# Tuning a minibinder against a SirA family protein

The surface this binder covered was mostly helical, with a patch of proline, valine, leucine and alanine bordered by polar and charged side chains. It belonged to a SirA family protein from unclassified Bacillota, and the sequence used may be just one domain.

Target: MSVVDARGLSCPEPVLLTKRTLEKSDGAPVKVLVDEMAAAENVAALAGSMGWQVTRKETGTHMELVLKK

Starting 87-residue minibinder: MSKKKLMARLKRLEAERKIVAPQAKVLLAKHNRLKKKFGRIAKEQPEKAPANMKILMAHGNKTTFKQVEAMSIKLDIADTKREIAAQ

Computed backbone of the complex, before any changes:
């Protein structure tokens, strides 16, 4: 499982990093870490548009998204 | 990919960037103006904040996706130049 740690980054960087990771992926699950709700929403929208299923989890200090094809 | 095909790709990508990068800059500038405007309104008329937040978030999403488009083109240009240099 690949991990994209985008905590501490502001939009558009979390979305850009996620897009580039998914473009290189062979379909293995990807975990994305972000600090902001807006980043989580934009990452989820990007992943959905690319055909990935999205599961969100809040950890109390940040948000995790697990992306699966 | 041949050097001729790589140079044609680079020319196309740079033409795309000339269109997309200004669009991203315009959206970002408008987004920053909206943030300032709605920040003032939230202090003066707090009852409007929920509706204004919806507008701000929608414009923010549009801005983010255009910025990603522009940045992706920039990275593709860098990759193409690297491939040309490796020829």
């Amino acid at each position: 499982m690949s991990v994209v740690d985008a905590r501490g980054l502001s939009c558009p960087e979390p979305v850009l990093l996620t897009k580039r990771t998914l473009e290189k992926s062979d379909g293995a699950p990807v975990k994305v870490l972000v600090d902001e709700m807006a980043a989580a929403e934009n990452v989820a929208a990007l992943a959905g548009s690319m055909g990935w299923q999205v599961t969100r989890k809040e950890t109390g200090t940040h948000m995790e998204l697990v992306l699966k094809k | 990919m041949s050097k001729k095909k790589l140079m044609a790709r680079l020319k196309r990508l740079e033409a795309e960037r000339k269109i997309v990068a200004p669009q991203a800059k315009v959206l970002l500038a408008k987004h920053n103006r909206l943030k300032k405007k709605f920040g003032r309104i939230a202090k003066e008329q707090p009852e409007k904040a929920p509706a204004n937040m919806k507008i701000l978030m929608a414009h923010g999403n549009k801005t983010t996706f255009k910025q990603v488009e522009a940045m992706s083109i920039k990275l593709d240009i860098a990759d193409t130049k690297r491939e040309i240099a490796a020829q």

All structures and outcomes here came from computation, with no affinity measured.

At the start, the binder met the target through its second helix. Binder Thr64, Gln67, Val68 and Met71 covered target Pro12, Val15 and Leu16, while binder Phe65 rested on target Asn42, Ala45 and Leu46. Further along, binder Leu75 lay against target Leu16 and Arg20, and binder Asp76 and Asp79 formed salt bridges with that arginine.

Every swap was made on the best binder so far, called the working design, and judged against it.

## 1. N61K/Q67Y

The N61K/Q67Y form was predicted to grip the target less tightly. Binder Asn61 had only grazed target Asn42, and lysine did little more, brushing Asn42 and Ala45. Binder Tyr67 sat on target Pro12 as glutamine had, but binder Thr64 lost target Val15 and binder Met71 lost Pro12. The bulky ring may have disturbed its neighbours, though either swap could have been responsible. Both were dropped.

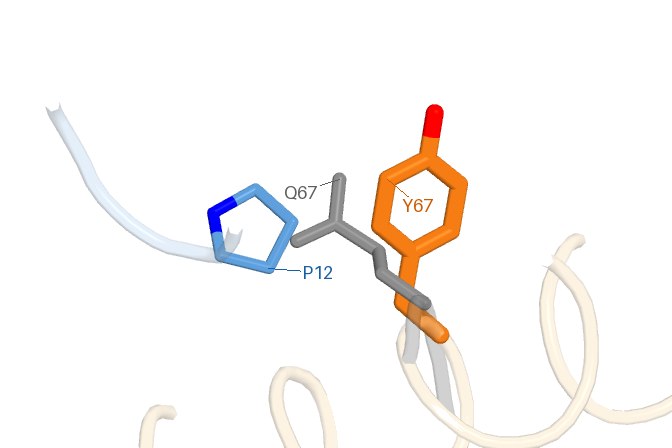
Q67Y beside target Pro12, with the old side chain gray, the new one orange and the target residue blue. In every panel, a dashed line is a polar contact in that particular model; the text follows the consensus of the predictions, so the two can differ.

## 2. F65M/D79E

The modelled interaction benefited from F65M/D79E. Binder Met65 kept phenylalanine's contacts with target Asn42 and Leu46 and traded Ala45 for Val15. Binder Glu79 preserved the salt bridge to target Arg20, and binder Asn61 gained a hydrogen bond to target Asn42. Flexible methionine may have settled into this patch more easily than a rigid ring, but neither swap was tested alone. Both entered the working design.

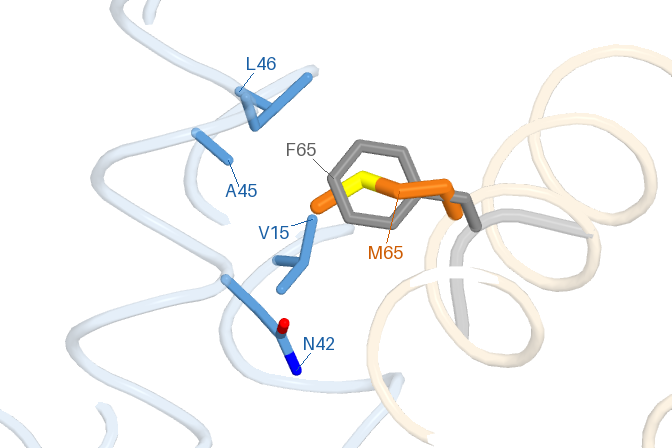
F65M among target Val15, Asn42, Ala45 and Leu46.

## 3. N61R

The N61R form performed better than the working design in the predictions. Binder Asn61 had offered a hydrogen bond to target Asn42. Arginine kept that bond, packed against the same residue and added a salt bridge to target Glu41. Its length and broad, positively charged guanidinium group probably let it serve both neighbours at once, something lysine had not managed in the different background of step 1. The swap was carried forward.

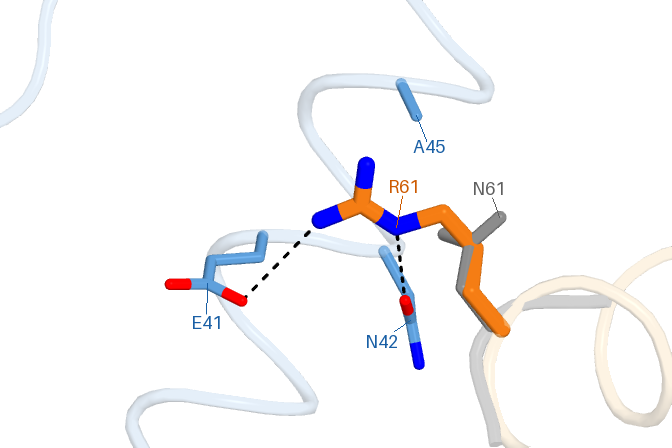
N61R with target Glu41, Asn42 and Ala45.

## 4. E14K/A49L

With E14K/A49L, the binder was expected to bind about as tightly as before. Binder position 14 lay in the first helix and position 49 in the second, and neither had a lasting target contact before or after. That probably explains why a charge reversal and a larger hydrophobic group mattered so little. Neither was kept.

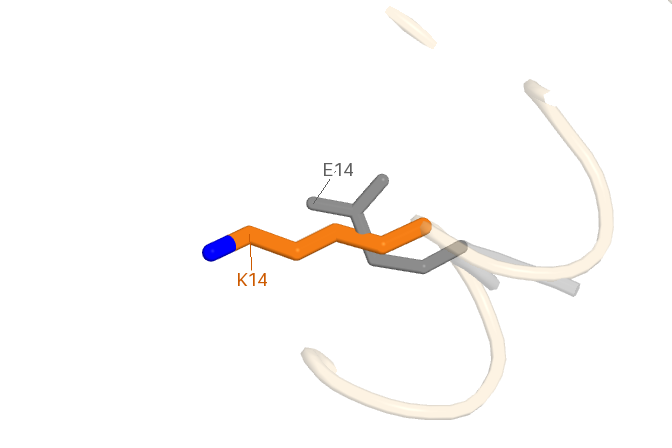
E14K, with no target residue close enough to draw.

## 5. Q45E

When the binder carried Q45E, its computed affinity held steady. Binder Gln45 sat in a loop without engaging the target, and the similarly sized glutamate did the same. The added negative charge apparently had no partner across the interface, and the working design stayed unchanged.

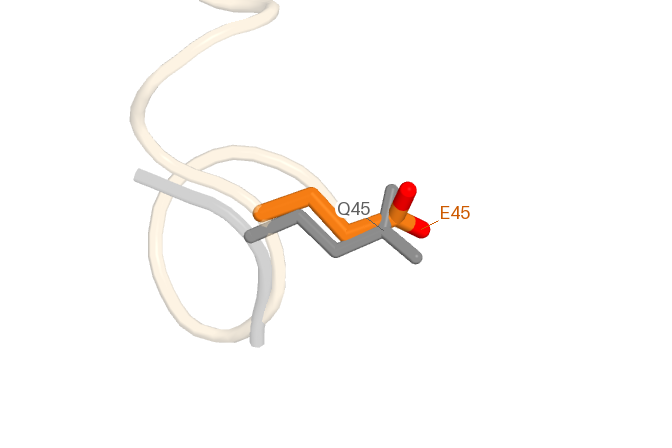
Q45E, with no target residue within drawing range.

## 6. M65I/L75S

Predicted binding went down sharply with M65I/L75S. In the working design, binder Met65 lay against target Asn42, Ala45 and Leu46, whereas isoleucine reached only Ala45. Binder Ser75 exchanged leucine's packing on target Leu16 and Arg20 for a hydrogen bond to Arg20, and binder Ser72 gained a backbone hydrogen bond to that arginine.

Meanwhile, binder Arg61 lost its hydrogen bond to target Asn42, and binder Thr64 and Gln67 came off target Pro12. The new polar contacts apparently could not repay the lost packing, and the pair was discarded.

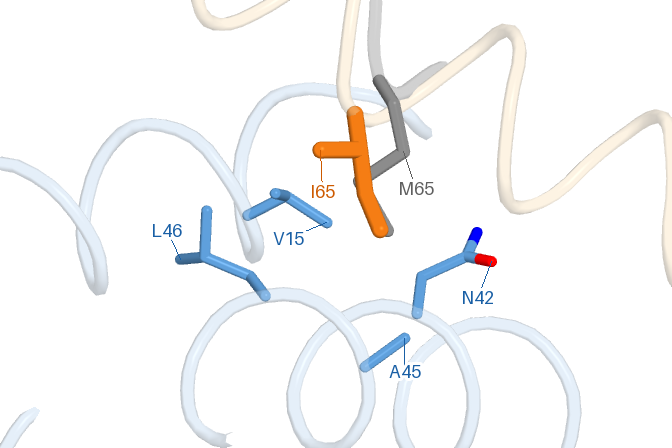
M65I facing target Val15, Asn42, Ala45 and Leu46.

## 7. M71N/L75I

The M71N/L75I form gripped the target far less tightly in the model. Binder Met71 had spanned target Pro12 and Leu16, but the shorter, polar asparagine reached only Leu16. Binder Ile75 kept target Arg20 and lost Leu16, perhaps because isoleucine branches closer to the backbone than leucine does. The hydrogen bond from binder Arg61 to target Asn42 also disappeared, as did the salt bridge from binder Asp76 to target Arg20. Neither swap was retained.

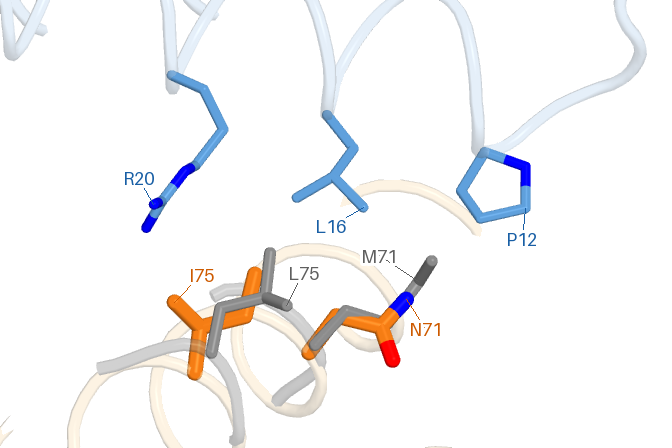
M71N/L75I alongside target Pro12, Leu16 and Arg20.

## 8. M65Q/L75H

The predicted interaction suffered badly with M65Q/L75H. Binder Met65 had covered target Asn42, Ala45 and Leu46, and binder Leu75 had covered target Leu16 and Arg20. The variant could not be placed reliably on the target, leaving no new contacts to interpret. Making both packing positions more polar plausibly removed too much hydrophobic surface. The working design stood.

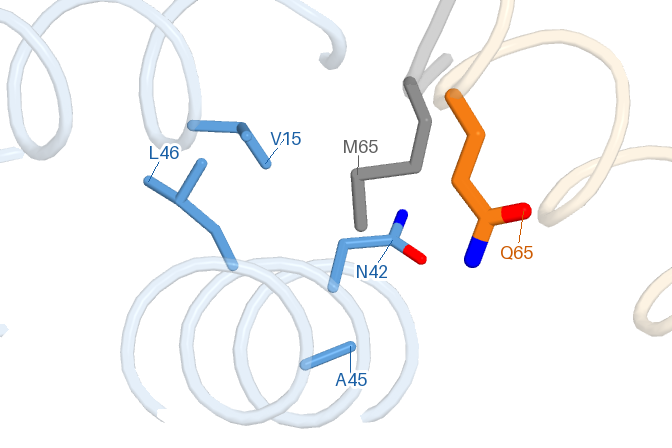
M65Q shown with target Val15, Asn42, Ala45 and Leu46.

## 9. E14K

On its own, E14K was computed to perform on a par with the working design. Neither glutamate nor lysine at this first-helix position held a contact with the target. As in step 4, the charge there seemed unimportant to the interface, and binder Glu14 stayed.

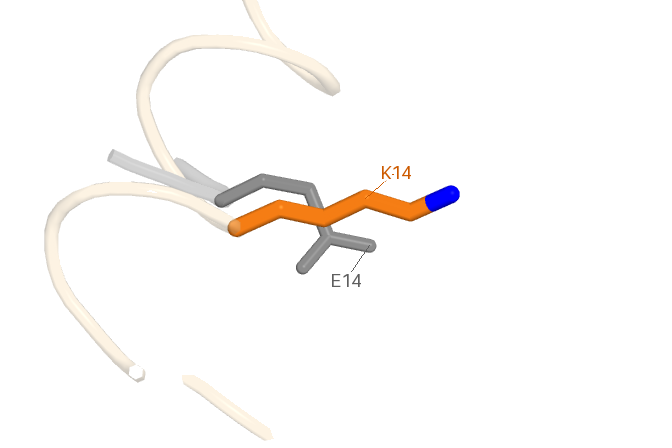
E14K on the binder, with no target residue near enough to appear.

## 10. R61Y/Q67F

With R61Y/Q67F, the binder was expected to bind much less tightly. Binder Tyr61 lay against target Asn42, Ala45 and Leu46, but lacked arginine's salt bridge to Glu41 and hydrogen bond to Asn42. Binder Phe67 remained on target Pro12, as glutamine had. Elsewhere, binder Met65 lost target Asn42, and binder Val68 and Ser72 lost target Lys19.

Aromatic packing seemed a poor substitute for arginine's polar bonds, although the ring at position 67 may have shared the blame. Both swaps were rejected.

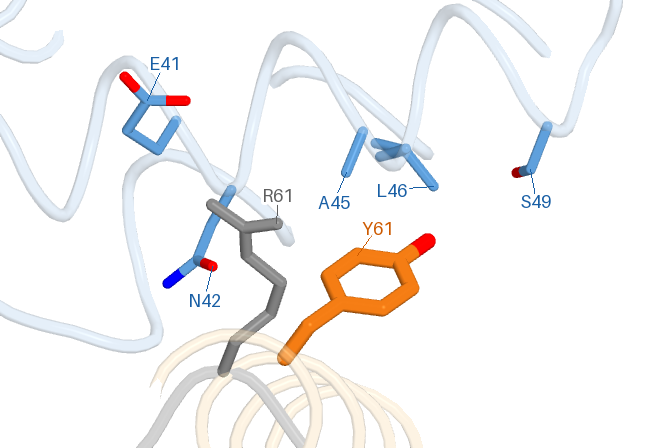
R61Y near target Glu41, Asn42, Ala45, Leu46 and Ser49.

## 11. S72P

Once the binder carried S72P, its predicted affinity fell steeply. Binder Ser72 had hydrogen-bonded to target Lys19 and Arg20, and the variant gave no trustworthy bound arrangement. Proline has neither serine's hydroxyl nor the backbone NH that helps hold a helix together, so it probably both removed those bonds and distorted the binding helix. Serine was retained.

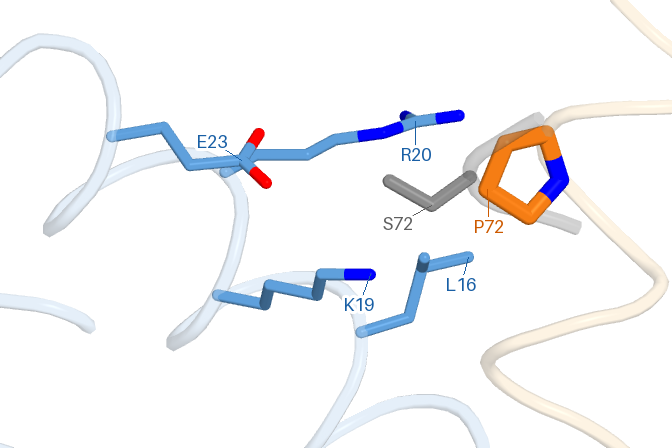
S72P with target Leu16, Lys19, Arg20 and Glu23.

## 12. L75F/D76P

Modelled binding went far down with L75F/D76P. Binder Phe75 still touched target Leu16 and Arg20, like leucine before it. Binder Pro76, however, gave up aspartate's salt bridge to Arg20 and made no stable contact in return. The missing charge and likely helix strain made proline the stronger suspect, without clearing phenylalanine. Neither was carried forward.

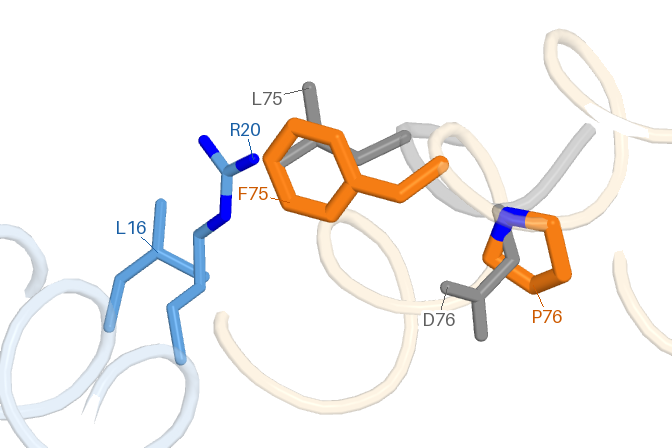
L75F/D76P opposite target Leu16 and Arg20.

## 13. R61V

The R61V form was predicted to hold the target far less tightly. Binder Val61 merely skimmed target Asn42 and Ala45, losing arginine's bonds to Glu41 and Asn42. Binder Thr64 picked up target Asn42, but binder Gln67 left target Pro12 and binder Ser72 lost its hydrogen bond to target Lys19. This single swap supported the inference from step 3 that position 61 rewarded reach and polar bonding together. Arginine stayed.

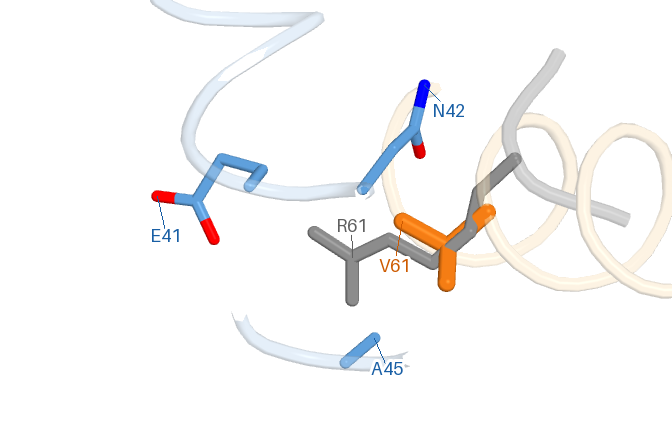
R61V beside target Glu41, Asn42 and Ala45.

## 14. E16Q

The computed interaction was essentially unaffected by E16Q. Binder Glu16, in the first helix, had no persistent contact with the target, and glutamine gained none. Removing a charge outside the interface seemed to make little difference, and the swap was not adopted.

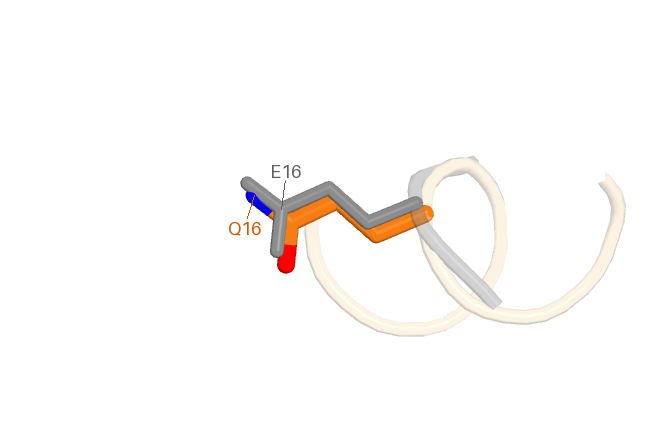
E16Q, with no target residue close enough to show.

## 15. L75N/E79Q

The L75N/E79Q form performed far worse than the working design in the predictions. Binder Asn75 lost leucine's packing on target Leu16 and only brushed Arg20. Binder Glu79, despite its salt bridge in step 2, had only a glancing contact with that arginine by this point, and glutamine had no steady one.

Binder Met71 also lost target Pro12, and binder Asp76 lost its salt bridge to Arg20. Removing leucine looked like the greater cost, though the lost charge may have contributed. The pair was set aside.

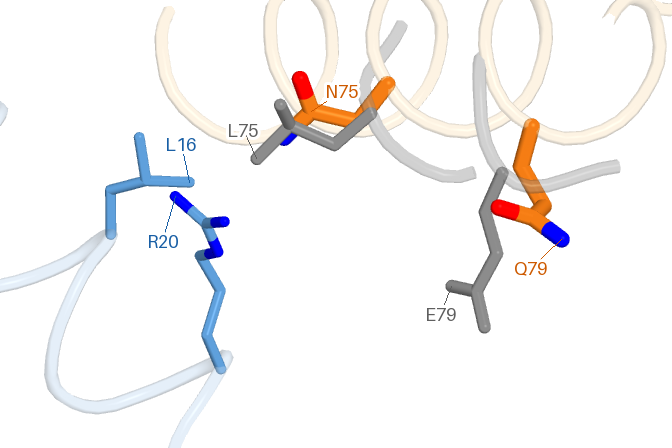
L75N/E79Q with target Leu16 and Arg20.

## 16. Q67W/S72D

With Q67W/S72D, the binder was expected to bind far more weakly. Binder Gln67 had rested on target Pro12, and binder Ser72 had bonded to target Lys19 and Arg20. An aspartate near those positive side chains might sound attractive, but no dependable complex emerged, so contacts could not explain the result. Tryptophan's bulk or aspartate's poor fit within a helix may have been responsible. Both were dropped.

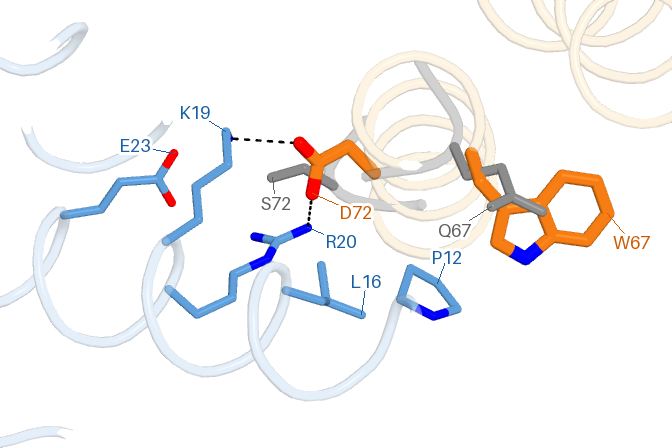
Q67W/S72D with target Pro12, Leu16, Lys19, Arg20 and Glu23.

## 17. V68I/E79D

When the binder carried V68I/E79D, its computed affinity dropped a long way. Binder Val68 had nestled against target Val15, Leu16 and Lys19, while binder Glu79 had scarcely reached target Arg20. The variant's placement was too uncertain to read. Since the starting design had accommodated Asp79, crowding by isoleucine's extra carbon seemed the likelier cause. The working design was left alone.

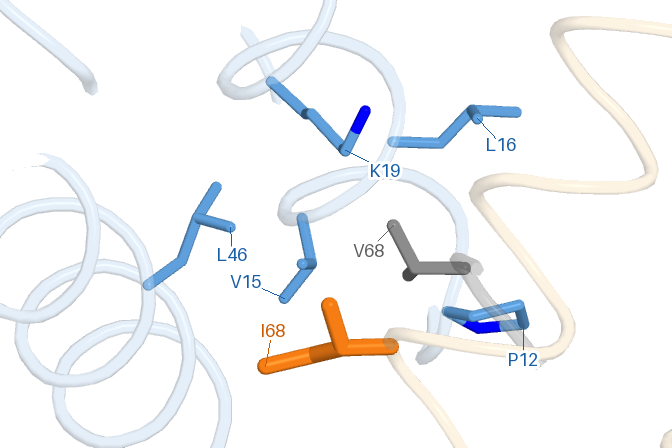
V68I among target Pro12, Val15, Leu16, Lys19 and Leu46.

## 18. V68I/D76E

Predicted binding went down heavily with V68I/D76E. Again, no reliable complex showed what became of binder Val68's packing or of binder Asp76's salt bridge to target Arg20. Glutamate kept the charge, though its extra length could have spoiled the geometry. Sharing V68I with step 17 suggested a tight space at position 68, but that swap was never isolated. Neither change was kept.

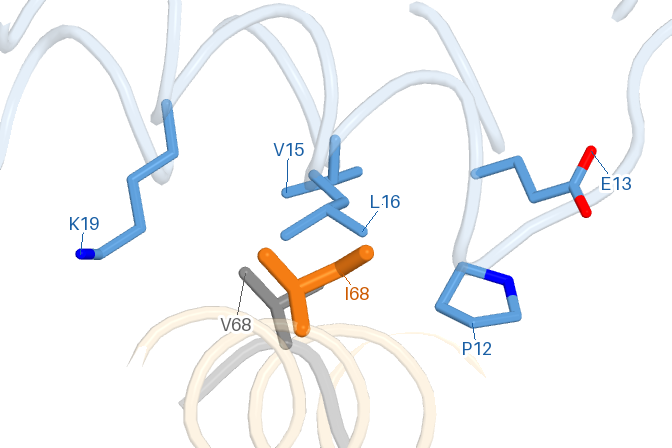
V68I, with the variant laid onto the earlier design's pose, beside target Pro12, Glu13, Val15, Leu16 and Lys19.

## The best design

The best design was the one reached in step 3, carrying N61R/F65M/D79E. It was predicted to be far better than the start, and its interface was modelled with confidence.

Final sequence: MSKKKLMARLKRLEAERKIVAPQAKVLLAKHNRLKKKFGRIAKEQPEKAPANMKILMAHGRKTTMKQVEAMSIKLDIAETKREIAAQ

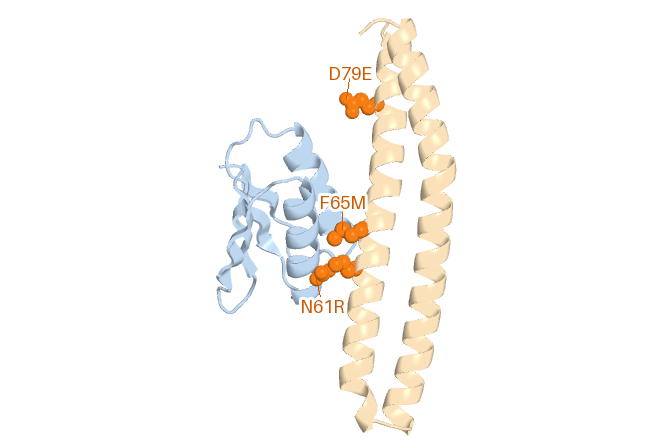
The whole final complex, with the target pale blue, the binder pale orange and side chains that differ from the start as orange spheres.

## What this target wanted from a binder

The predictions favored an unbroken helix with a hydrophobic middle and charged anchors toward either end of its contact surface. The clearest preference was for arginine at binder position 61, engaging target Glu41 and Asn42, where it beat both asparagine and valine in single swaps. Nearby, binder Met57 rested on target Ala38 but was never varied.

In the middle, the favored design placed binder Thr64 on target Cys11, Pro12 and Val15, and flexible Met65 on target Asn42, Ala45 and Leu46. Compact binder Val68 fitted against target Val15, Leu16 and Lys19, while binder Gln67, Met71 and Leu75 covered the stretch from target Pro12 through Leu16 to Arg20. Small, polar binder Ser72 bonded to target Lys19 and Arg20, and acidic binder Asp76 paired with that arginine. Binder Glu79 was more peripheral.

The predictions argued against proline in the binding helix. They also disfavored polar replacements at binder positions 65, 71 and 75, aromatic rings at 61 and 67, and even isoleucine at 65, 68 or 75, although all of that evidence came from paired swaps. Changes at binder positions 14, 16, 45 and 49, outside the interface, left predicted binding about where it was.